# Substitutions in a nanobody against a bacterial Cox17-like copper chaperone

The surface covered by the nanobody was a stretch of strands rich in methionine, bordered by a loop of alanine, proline and glycine and by a few charged side chains. It belonged to a Cox17-like copper metallochaperone from Xanthomonadales.

Target sequence: MNVALLRGLAVALSLMAGTEVHAAGRLTVEDAWIRAAPPGAMMLAGYMVLGNAGDAPVVLAAADSDAFGEVSMHRTVEEHGVARMRPLERVSVAPGQRVVFAPGGMHLMLMQPKRALHAGDRVTIRLMQTDGAATPVEFAVR

Starting nanobody: QVQLQESGGGLVQAGGSLRLSCAASGNTRIIVVMGWYRQAPGKEREFVAAITDGGITNYADSVKGRFTISRDNAKNTVYLQMNSLKPEDTAVYYCASNFGEYWGQGTQVTVSS

Structure prediction before any mutation:
């Protein structure tokens, strides 16, 4: 039996105990819906609640869908007593944060629908992060 | 609450013109899109035109070149100028705001041949 395998490693392991864990964002989406509109509507609104179950920020930069010609993020602001839509180039979701898209606030603007959308239909919209990740989300038309 | 009131409907001969107005009242500080829809008897309500707070407009193909939507933000009013009217433009015209969240009661447009 070779007993030369015993080693004292305590000091070296103590110095290496600070292993780094890379922080990662994890986008979550709840309550995703589209407001139903009469046939031929060229602009619809989508709403959702964003969360982040990870430990690093998630940054959305774009959205698209096969059901629409264009999808963009906007917010409603009041300027000089008048409501204005302002584009959101990016939306950051910190770890544990909830970011709400709701009527009167932030929304997805859904342009040029490629088919008629009725209450009860489901539509996939992809949310695209600055790091290249894409999250497909099912939206219920209401 | 937002309330929408249409006006300017009526009877007009084919080839004629008509201008509809839609005045918004109540909590108008949340209105970012206004538009027009129409419903002919026995048909579904359909899109006509919409305008954003920034002046971006969209039109149904059936009205492009004949209808013009405009908005006076200071008066919270949207207008639909309808030129070269055809009998198939006969419908109840509805004002709507914020992607169909709020609707007016409608105004009748009748185009006779």
């Amino acid at each position: 039996m070779n007993v030369a395998l015993l080693r004292g490693l305590a000091v070296a392991l103590s110095l290496m105990a600070g292993t780094e864990v890379h922080a990662a964002g994890r986008l979550t989406v709840e309550d995703a819906w589209i407001r139903a509109a009469p046939p031929g509507a060229m602009m619809l609104a989508g709403y959702m609640v964003l969360g982040n179950a990870g430990d690093a920020p998630v940054v959305l930069a774009a959205a698209d869908s096969d059901a629409f010609g264009e999808v963009s993020m906007h917010r409603t602001v009041e300027e000089h007593g008048v409501a204005r839509m302002r584009p959101l180039e990016r939306v950051s979701v910190a770890p544990g944060q909830r970011v709400v898209f709701a009527p009167g606030g932030m929304h997805l603007m859904l342009m040029q629908p490629k088919r008629a959308l009725h209450a009860g239909d489901r539509v996939t919209i992809r949310l695209m992060q600055t790091d290249g990740a894409a999250t497909p989300v099912e939206f219920a038309v209401r | 609450q937002v309330q929408l009131q249409e006006s300017g409907g009526g009877l007009v001969q084919a080839g004629g013109s008509l201008r509809l107005s839609c005045a918004a009242s109540g909590n108008t500080r949340i209105i970012v899109v206004m538009g027009w829809y129409r419903q002919a008897p026995g048909k579904e309500r359909e899109f006509v035109a919409a305008i954003t707070d920034g002046g971006i407009t969209n039109y149904a193909d059936s009205v492009k070149g004949r209808f013009t939507i405009s908005r006076d933000n200071a008066k919270n009013t949207v207008y639909l100028q309808m030129n070269s009217l055809k009998p198939e433009d006969t419908a109840v015209y509805y004002c709507a705001s914020n992607f169909g969240e709020y609707w007016g009661q409608g105004t009748q447009v009748t185009v006779s041949s």

Numbering runs sequentially along each chain and follows no antibody scheme. All structures and binding effects were computed, so experiments might show otherwise.

At the start, the binder's framework lay against the target loop from Pro38 to Met42. Of its three binding loops, CDR1 and CDR2 met the strand carrying target Met85, while CDR3 reached target Arg35, Met43 and His107.

## Trial 1

Binder isoleucine 30 to threonine, valine 32 to threonine and phenylalanine 99 to leucine together scored below the starting design, which remained the running best. Val32 had rested on target Thr76 and Ala83 through Met85, and Phe99 on Met43 through Ala45 and His107, while Ile30 only grazed Ala83. The variant could not be placed reliably. Lost hydrophobic surface may have mattered, but no single substitution could be blamed.

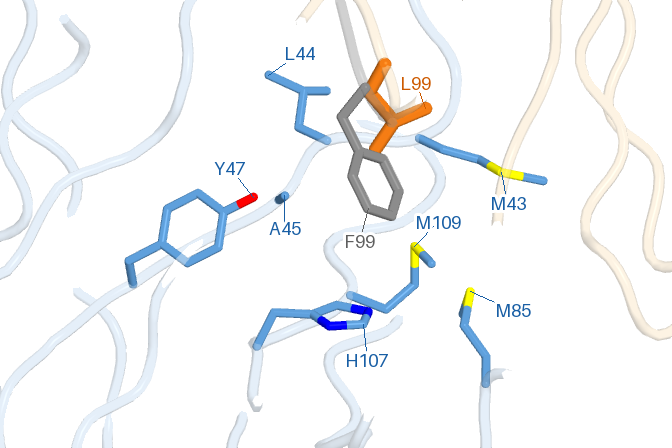
Phenylalanine 99 to leucine, with the old side chain gray, the new one orange and target residues, including Met43 and His107, blue. Dashes in these pictures mark polar contacts in a single prediction; the text follows the consensus of the predictions, so the two can differ.

## Trial 2

With valine 33 to alanine, asparagine 58 to leucine and glutamate 101 to arginine in the binder, predicted affinity fell. The original residues had touched target Met85, Met42 and Arg35, respectively, and the new geometry was uncertain. Repulsion between binder Arg101 and target Arg35 was one possible cause.

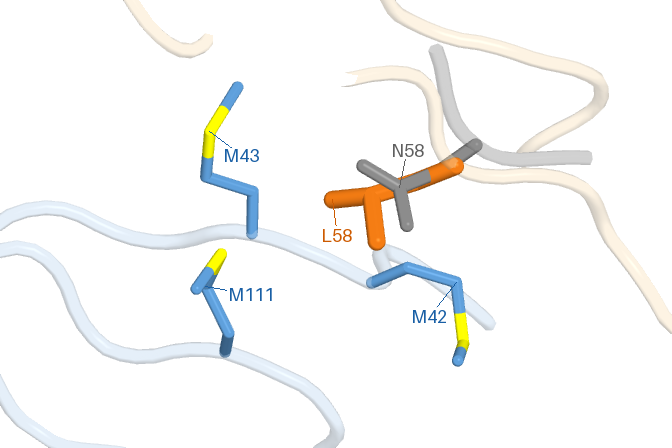
Asparagine 58 to leucine beside target Met42, Met43 and Met111.

## Trial 3

Changing asparagine 58 to phenylalanine in CDR2 gave a design predicted to bind better, and it became the running best. Asparagine had touched only target Met42, whereas the ring also reached Met43 and Met111. Flexible methionine side chains pack well around aromatic rings, which probably explained the gain. Binder Val33 also gained contact with target Met43, and the backbone of binder Asp53 formed a hydrogen bond to target Arg84.

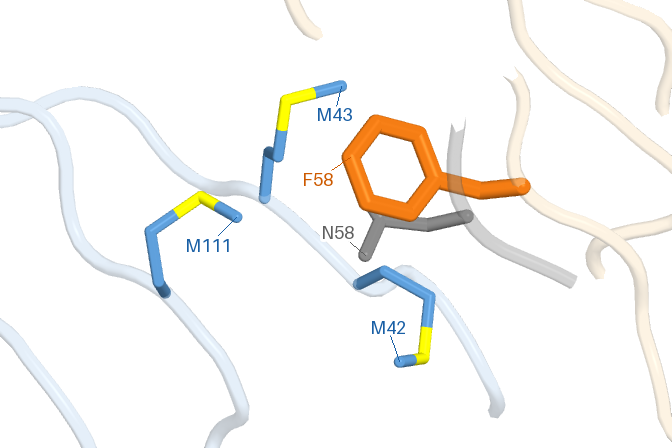
Asparagine 58 to phenylalanine beside target Met42, Met43 and Met111.

## Trial 4

Glutamate 101 to alanine in CDR3 left predicted affinity about level and was not kept. Alanine still touched target Arg35, suggesting that the negative charge contributed little. The backbone hydrogen bond from binder Asp53 to target Arg84 disappeared without evident cost.

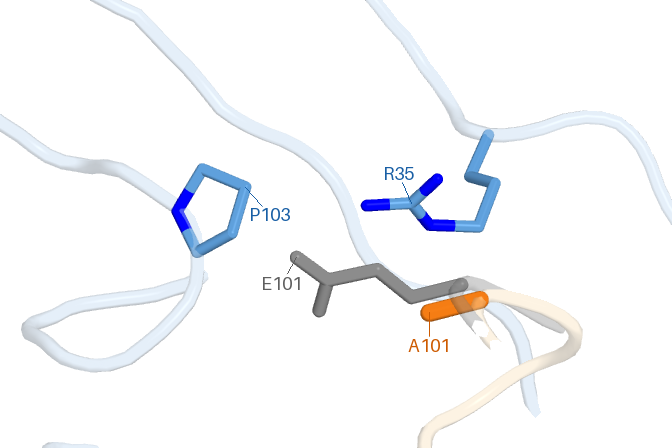
Glutamate 101 to alanine near target Arg35 and Pro103.

## Trial 5

Aspartate 53 to asparagine in CDR2 scored far below the running best. Aspartate had lain against target Arg84 and Met85, hydrogen bonding with the former and with the backbone of the latter. No dependable arrangement emerged for the variant. Because asparagine is nearly the same size, the result pointed to a need for the carboxylate, either as a charge or as a hydrogen bond acceptor.

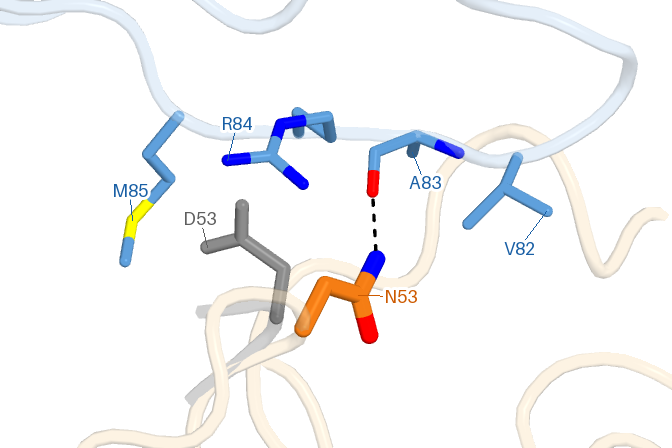
Aspartate 53 to asparagine alongside target Val82 through Met85.

## Trial 6

Predicted affinity was lower after isoleucine 30 to leucine in CDR1. Isoleucine had brushed target Thr76 and Ala83, and leucine brushed only Ala83. Such faint contacts did not explain the decline.

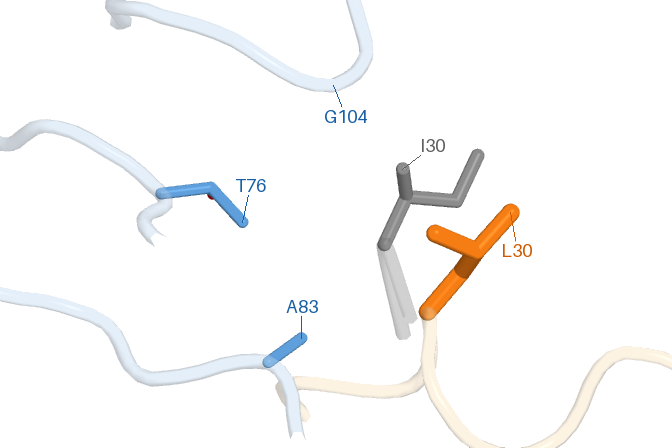
Isoleucine 30 to leucine near target Thr76, Ala83 and Gly104.

## Trial 7

The nanobody carrying aspartate 53 to glutamine was expected to be a much weaker binder. Its position on the target was unresolved, so the hydrogen bonds to target Arg84 and Met85 could not be assessed. Both neutral amides had now fared badly, strengthening the inference that polarity alone could not replace aspartate.

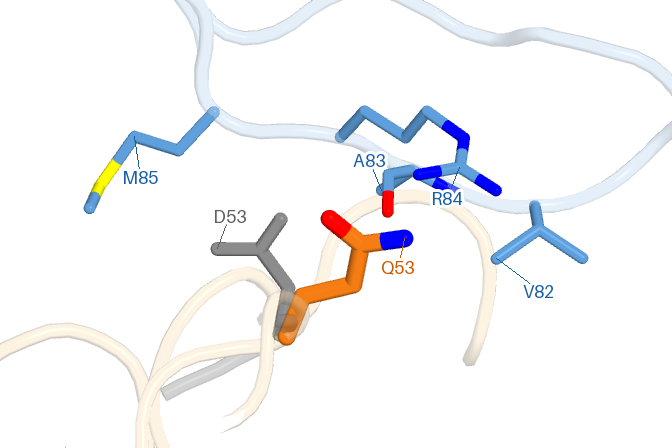
Aspartate 53 to glutamine alongside target Val82 through Met85.

## Trial 8

Threonine 52 to leucine in CDR2 scored about even with the running best and was not carried forward. Both side chains touched target Met43 and Met85. Binder Phe99 gained contact with Met85, but binder Val33 left Met43 and binder Asp53 lost its backbone bond to target Arg84. These shifts may have cancelled out.

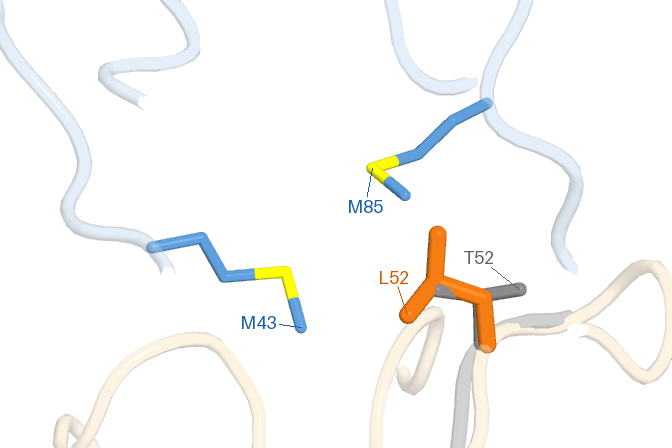
Threonine 52 to leucine beside target Met43 and Met85.

## Trial 9

On changing binder glutamate 101 to aspartate, predicted affinity fell sharply. Glutamate had rested against target Arg35, and the variant gave no trustworthy complex. Since alanine had been tolerated, lost reach alone was an unlikely cause. The shorter acid may have held its charge in an unfavorable spot.

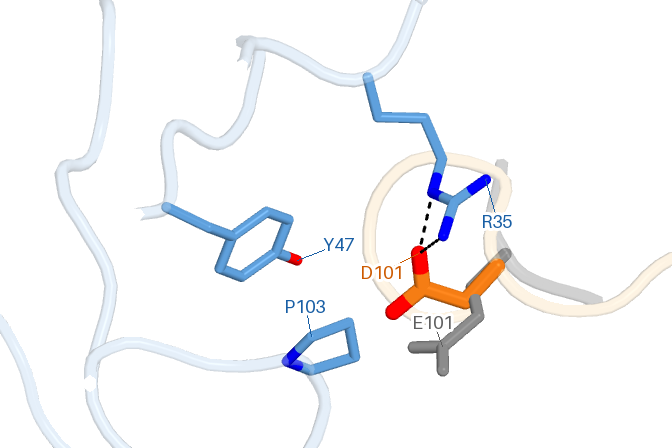
Glutamate 101 to aspartate near target Arg35, Tyr47 and Pro103.

## Trial 10

A nanobody combining valine 32 to serine, phenylalanine 99 to tryptophan and glycine 100 to alanine was predicted to bind far worse. Val32 had covered the target strand around Ala83, Phe99 had sat by target Met43 and His107, and Gly100 had skimmed target Arg35. With simultaneous substitutions and no reliable structure, the cause remained open.

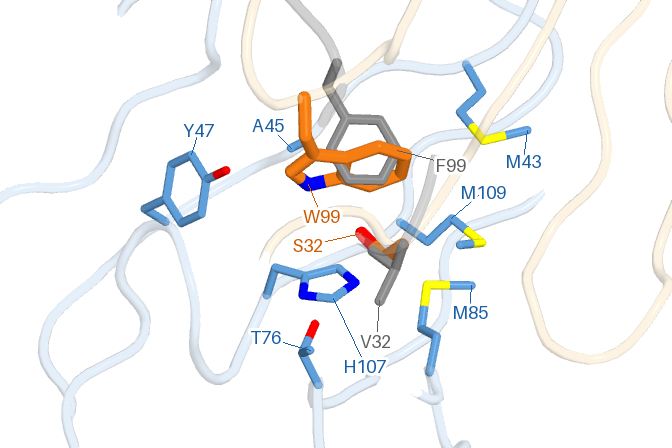
Phenylalanine 99 to tryptophan and valine 32 to serine, with target residues including Met43, Thr76, Met85 and His107.

## Trial 11

Binder glutamate 101 to leucine scored below the running best. Leucine kept the contact with target Arg35, while binder Asp53 lost its backbone bond to target Arg84. Alanine had done the same without penalty, so the contacts did not explain the difference. A bulky hydrophobic group may have suited this charged edge poorly.

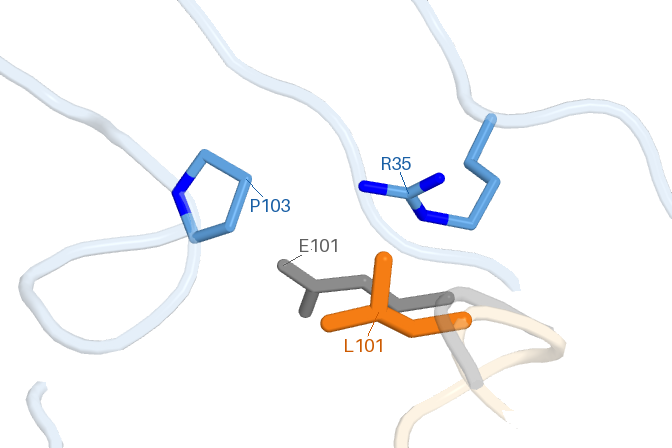
Glutamate 101 to leucine near target Arg35 and Pro103.

## Trial 12

Predicted affinity was much lower with asparagine 98 to leucine in CDR3. Asparagine had scarcely reached target Arg35, whereas leucine settled against target Met43. Added hydrophobic contact did not account for a loss, and one possibility was that asparagine helped to shape the loop.

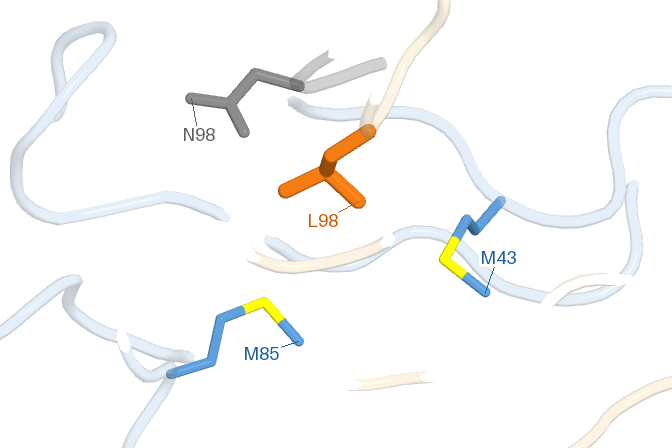
Asparagine 98 to leucine near target Met43 and Met85.

## Trial 13

Valine 33 to phenylalanine in CDR1 was expected to make a far weaker binder. The ring kept valine's contacts with target Met43 and Met85, but binder Thr52 lost Met85, and binder Asp53 lost its hydrogen bonds to Arg84 and Met85. The larger side chain probably crowded CDR2 away from that strand. A new salt bridge between binder Glu101 and target Arg35 did not compensate.

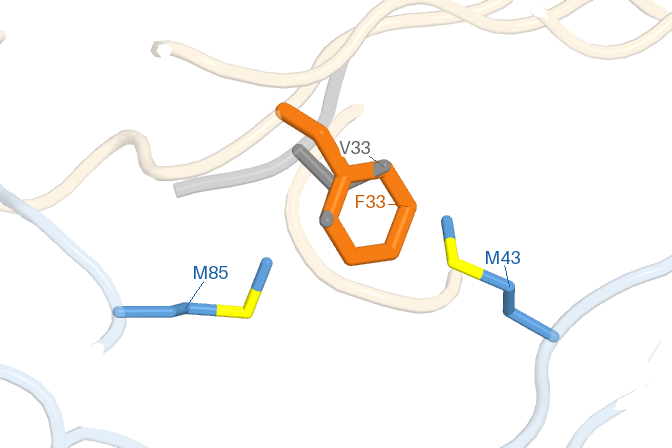
Valine 33 to phenylalanine beside target Met43 and Met85.

## Trial 14

With glycine 100 to leucine in CDR3, predicted affinity rose, and Leu100 joined Phe58 in the running best. Glycine had made only glancing contact with target Arg35, while leucine lay against target Ala37. Covering this small nonpolar residue apparently outweighed the lost contact between binder Trp103 and target Pro38.

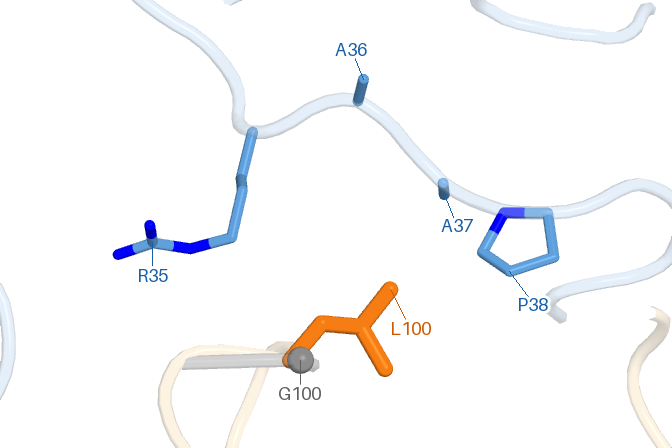
Glycine 100 to leucine alongside target Arg35 through Pro38.

## Trial 15

Binder arginine 29 to tyrosine, valine 33 to proline and threonine 52 to aspartate together scored above the running best, and all were carried forward. Tyr29 gave up arginine's salt bridge to target Glu78 but lay against both Glu78 and Gly81. Pro33 and Asp52 kept contact with target Met43 and released Met85, which binder Phe99 now reached. Binder Val32 drew away from target Thr76, Arg84 and Met85. The loops seemed to have settled into a different fit, for which no single substitution could be credited.

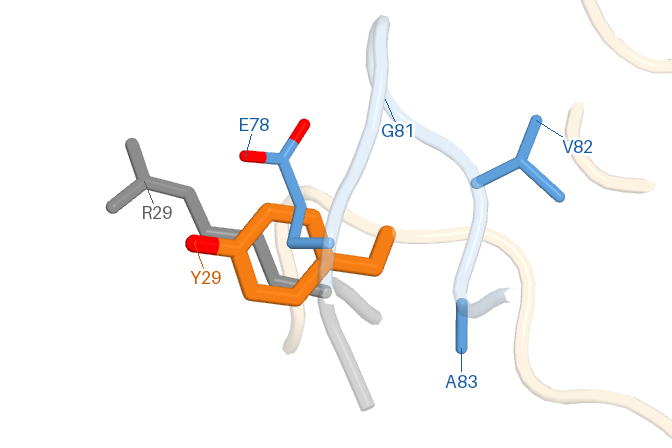
Arginine 29 to tyrosine near target Glu78 and Gly81 through Ala83.

## Trial 16

Binder isoleucine 30 to threonine, this time alone, left predicted affinity essentially unchanged and was not adopted. In the running best, the Ile30 backbone hydrogen bonded to the backbone of target Gly81 and Ala83, whereas threonine simply rested on Ala83. Threonine branches near the backbone like isoleucine, which might explain why it was tolerated when leucine, in an earlier design, was not.

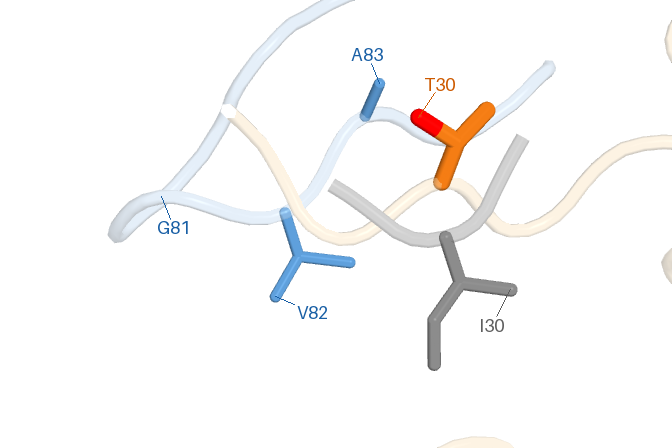
Isoleucine 30 to threonine alongside target Gly81, Val82 and Ala83.

## Trial 17

The variant with phenylalanine 99 to tryptophan in CDR3 was predicted to bind worse. Tryptophan retained the contacts with target Met43, Leu44, Ala45, Met85, His107 and Met109, and added a backbone hydrogen bond to target Arg35. The contacts therefore offered no explanation, although the larger ring may have fitted less comfortably.

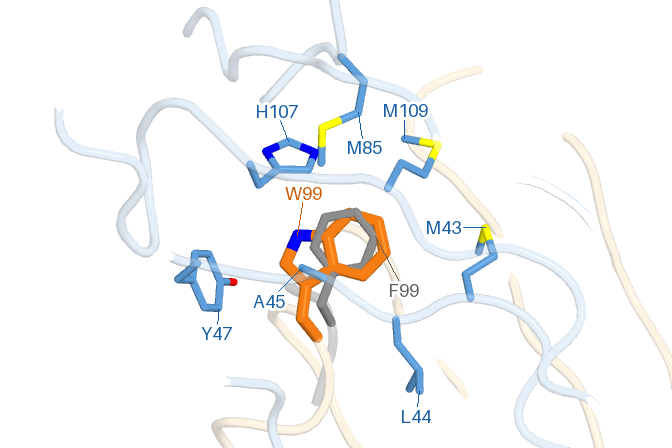
Phenylalanine 99 to tryptophan among target residues including Met43, Met85, His107 and Met109.

## Trial 18

Proline 33 to leucine in CDR1 scored far below the running best. Leucine touched target Met42 as well as Met43, and binder Val32 and Leu100 picked up target Met85 and Leu44, respectively. However, binder Asp52 left Met43, and binder Asp53 lost its packing on target Arg84 and its hydrogen bond to the Met85 backbone. As with phenylalanine, extra bulk here appeared to dislodge CDR2.

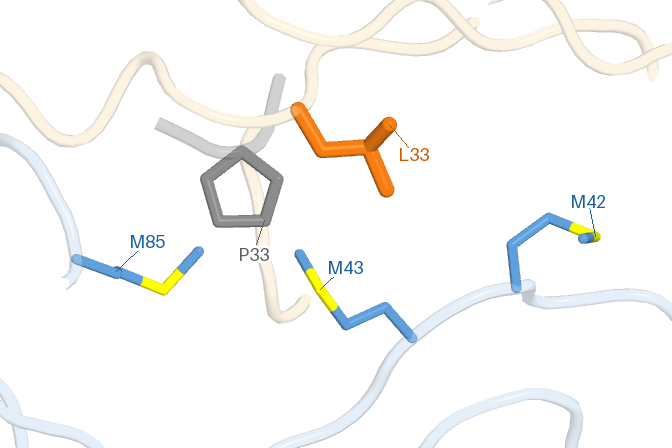
Proline 33 to leucine beside target Met42, Met43 and Met85.

## The resulting design

The overall best came from trial 15 and carried Tyr29, Pro33, Asp52, Phe58 and Leu100. Its predicted affinity was far higher than that of the starting design, and its interface was modelled with confidence.

Final nanobody: QVQLQESGGGLVQAGGSLRLSCAASGNTYIIVPMGWYRQAPGKEREFVAAIDDGGITFYADSVKGRFTISRDNAKNTVYLQMNSLKPEDTAVYYCASNFLEYWGQGTQVTVSS

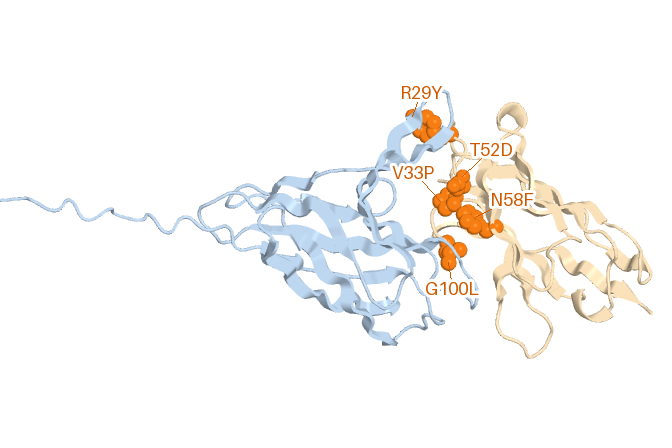
The whole final complex, with the target pale blue, the binder pale orange and side chains that differ from the start as orange spheres.

## What this target wanted from a binder

The predictions favored phenylalanine at binder positions 58 and 99 against the target's methionines, leucine at 100 over target Ala37, and aspartate at 53 beside target Arg84 and Met85. Binder Tyr29, Pro33 and Asp52 were favored as a set. Framework residues, including Tyr37 and Phe47, held the target's Pro38 to Met42 loop, but were never varied.

The predictions disfavored bulky side chains at binder position 33, neutral amides at 53, tryptophan at 99, aspartate at 101, and leucine at 30, 98 or 101. Extra hydrophobic contact helped only at particular sites, and designs that visibly broke the hydrogen bond from binder Asp53 to the target's Met85 backbone were predicted to bind far worse.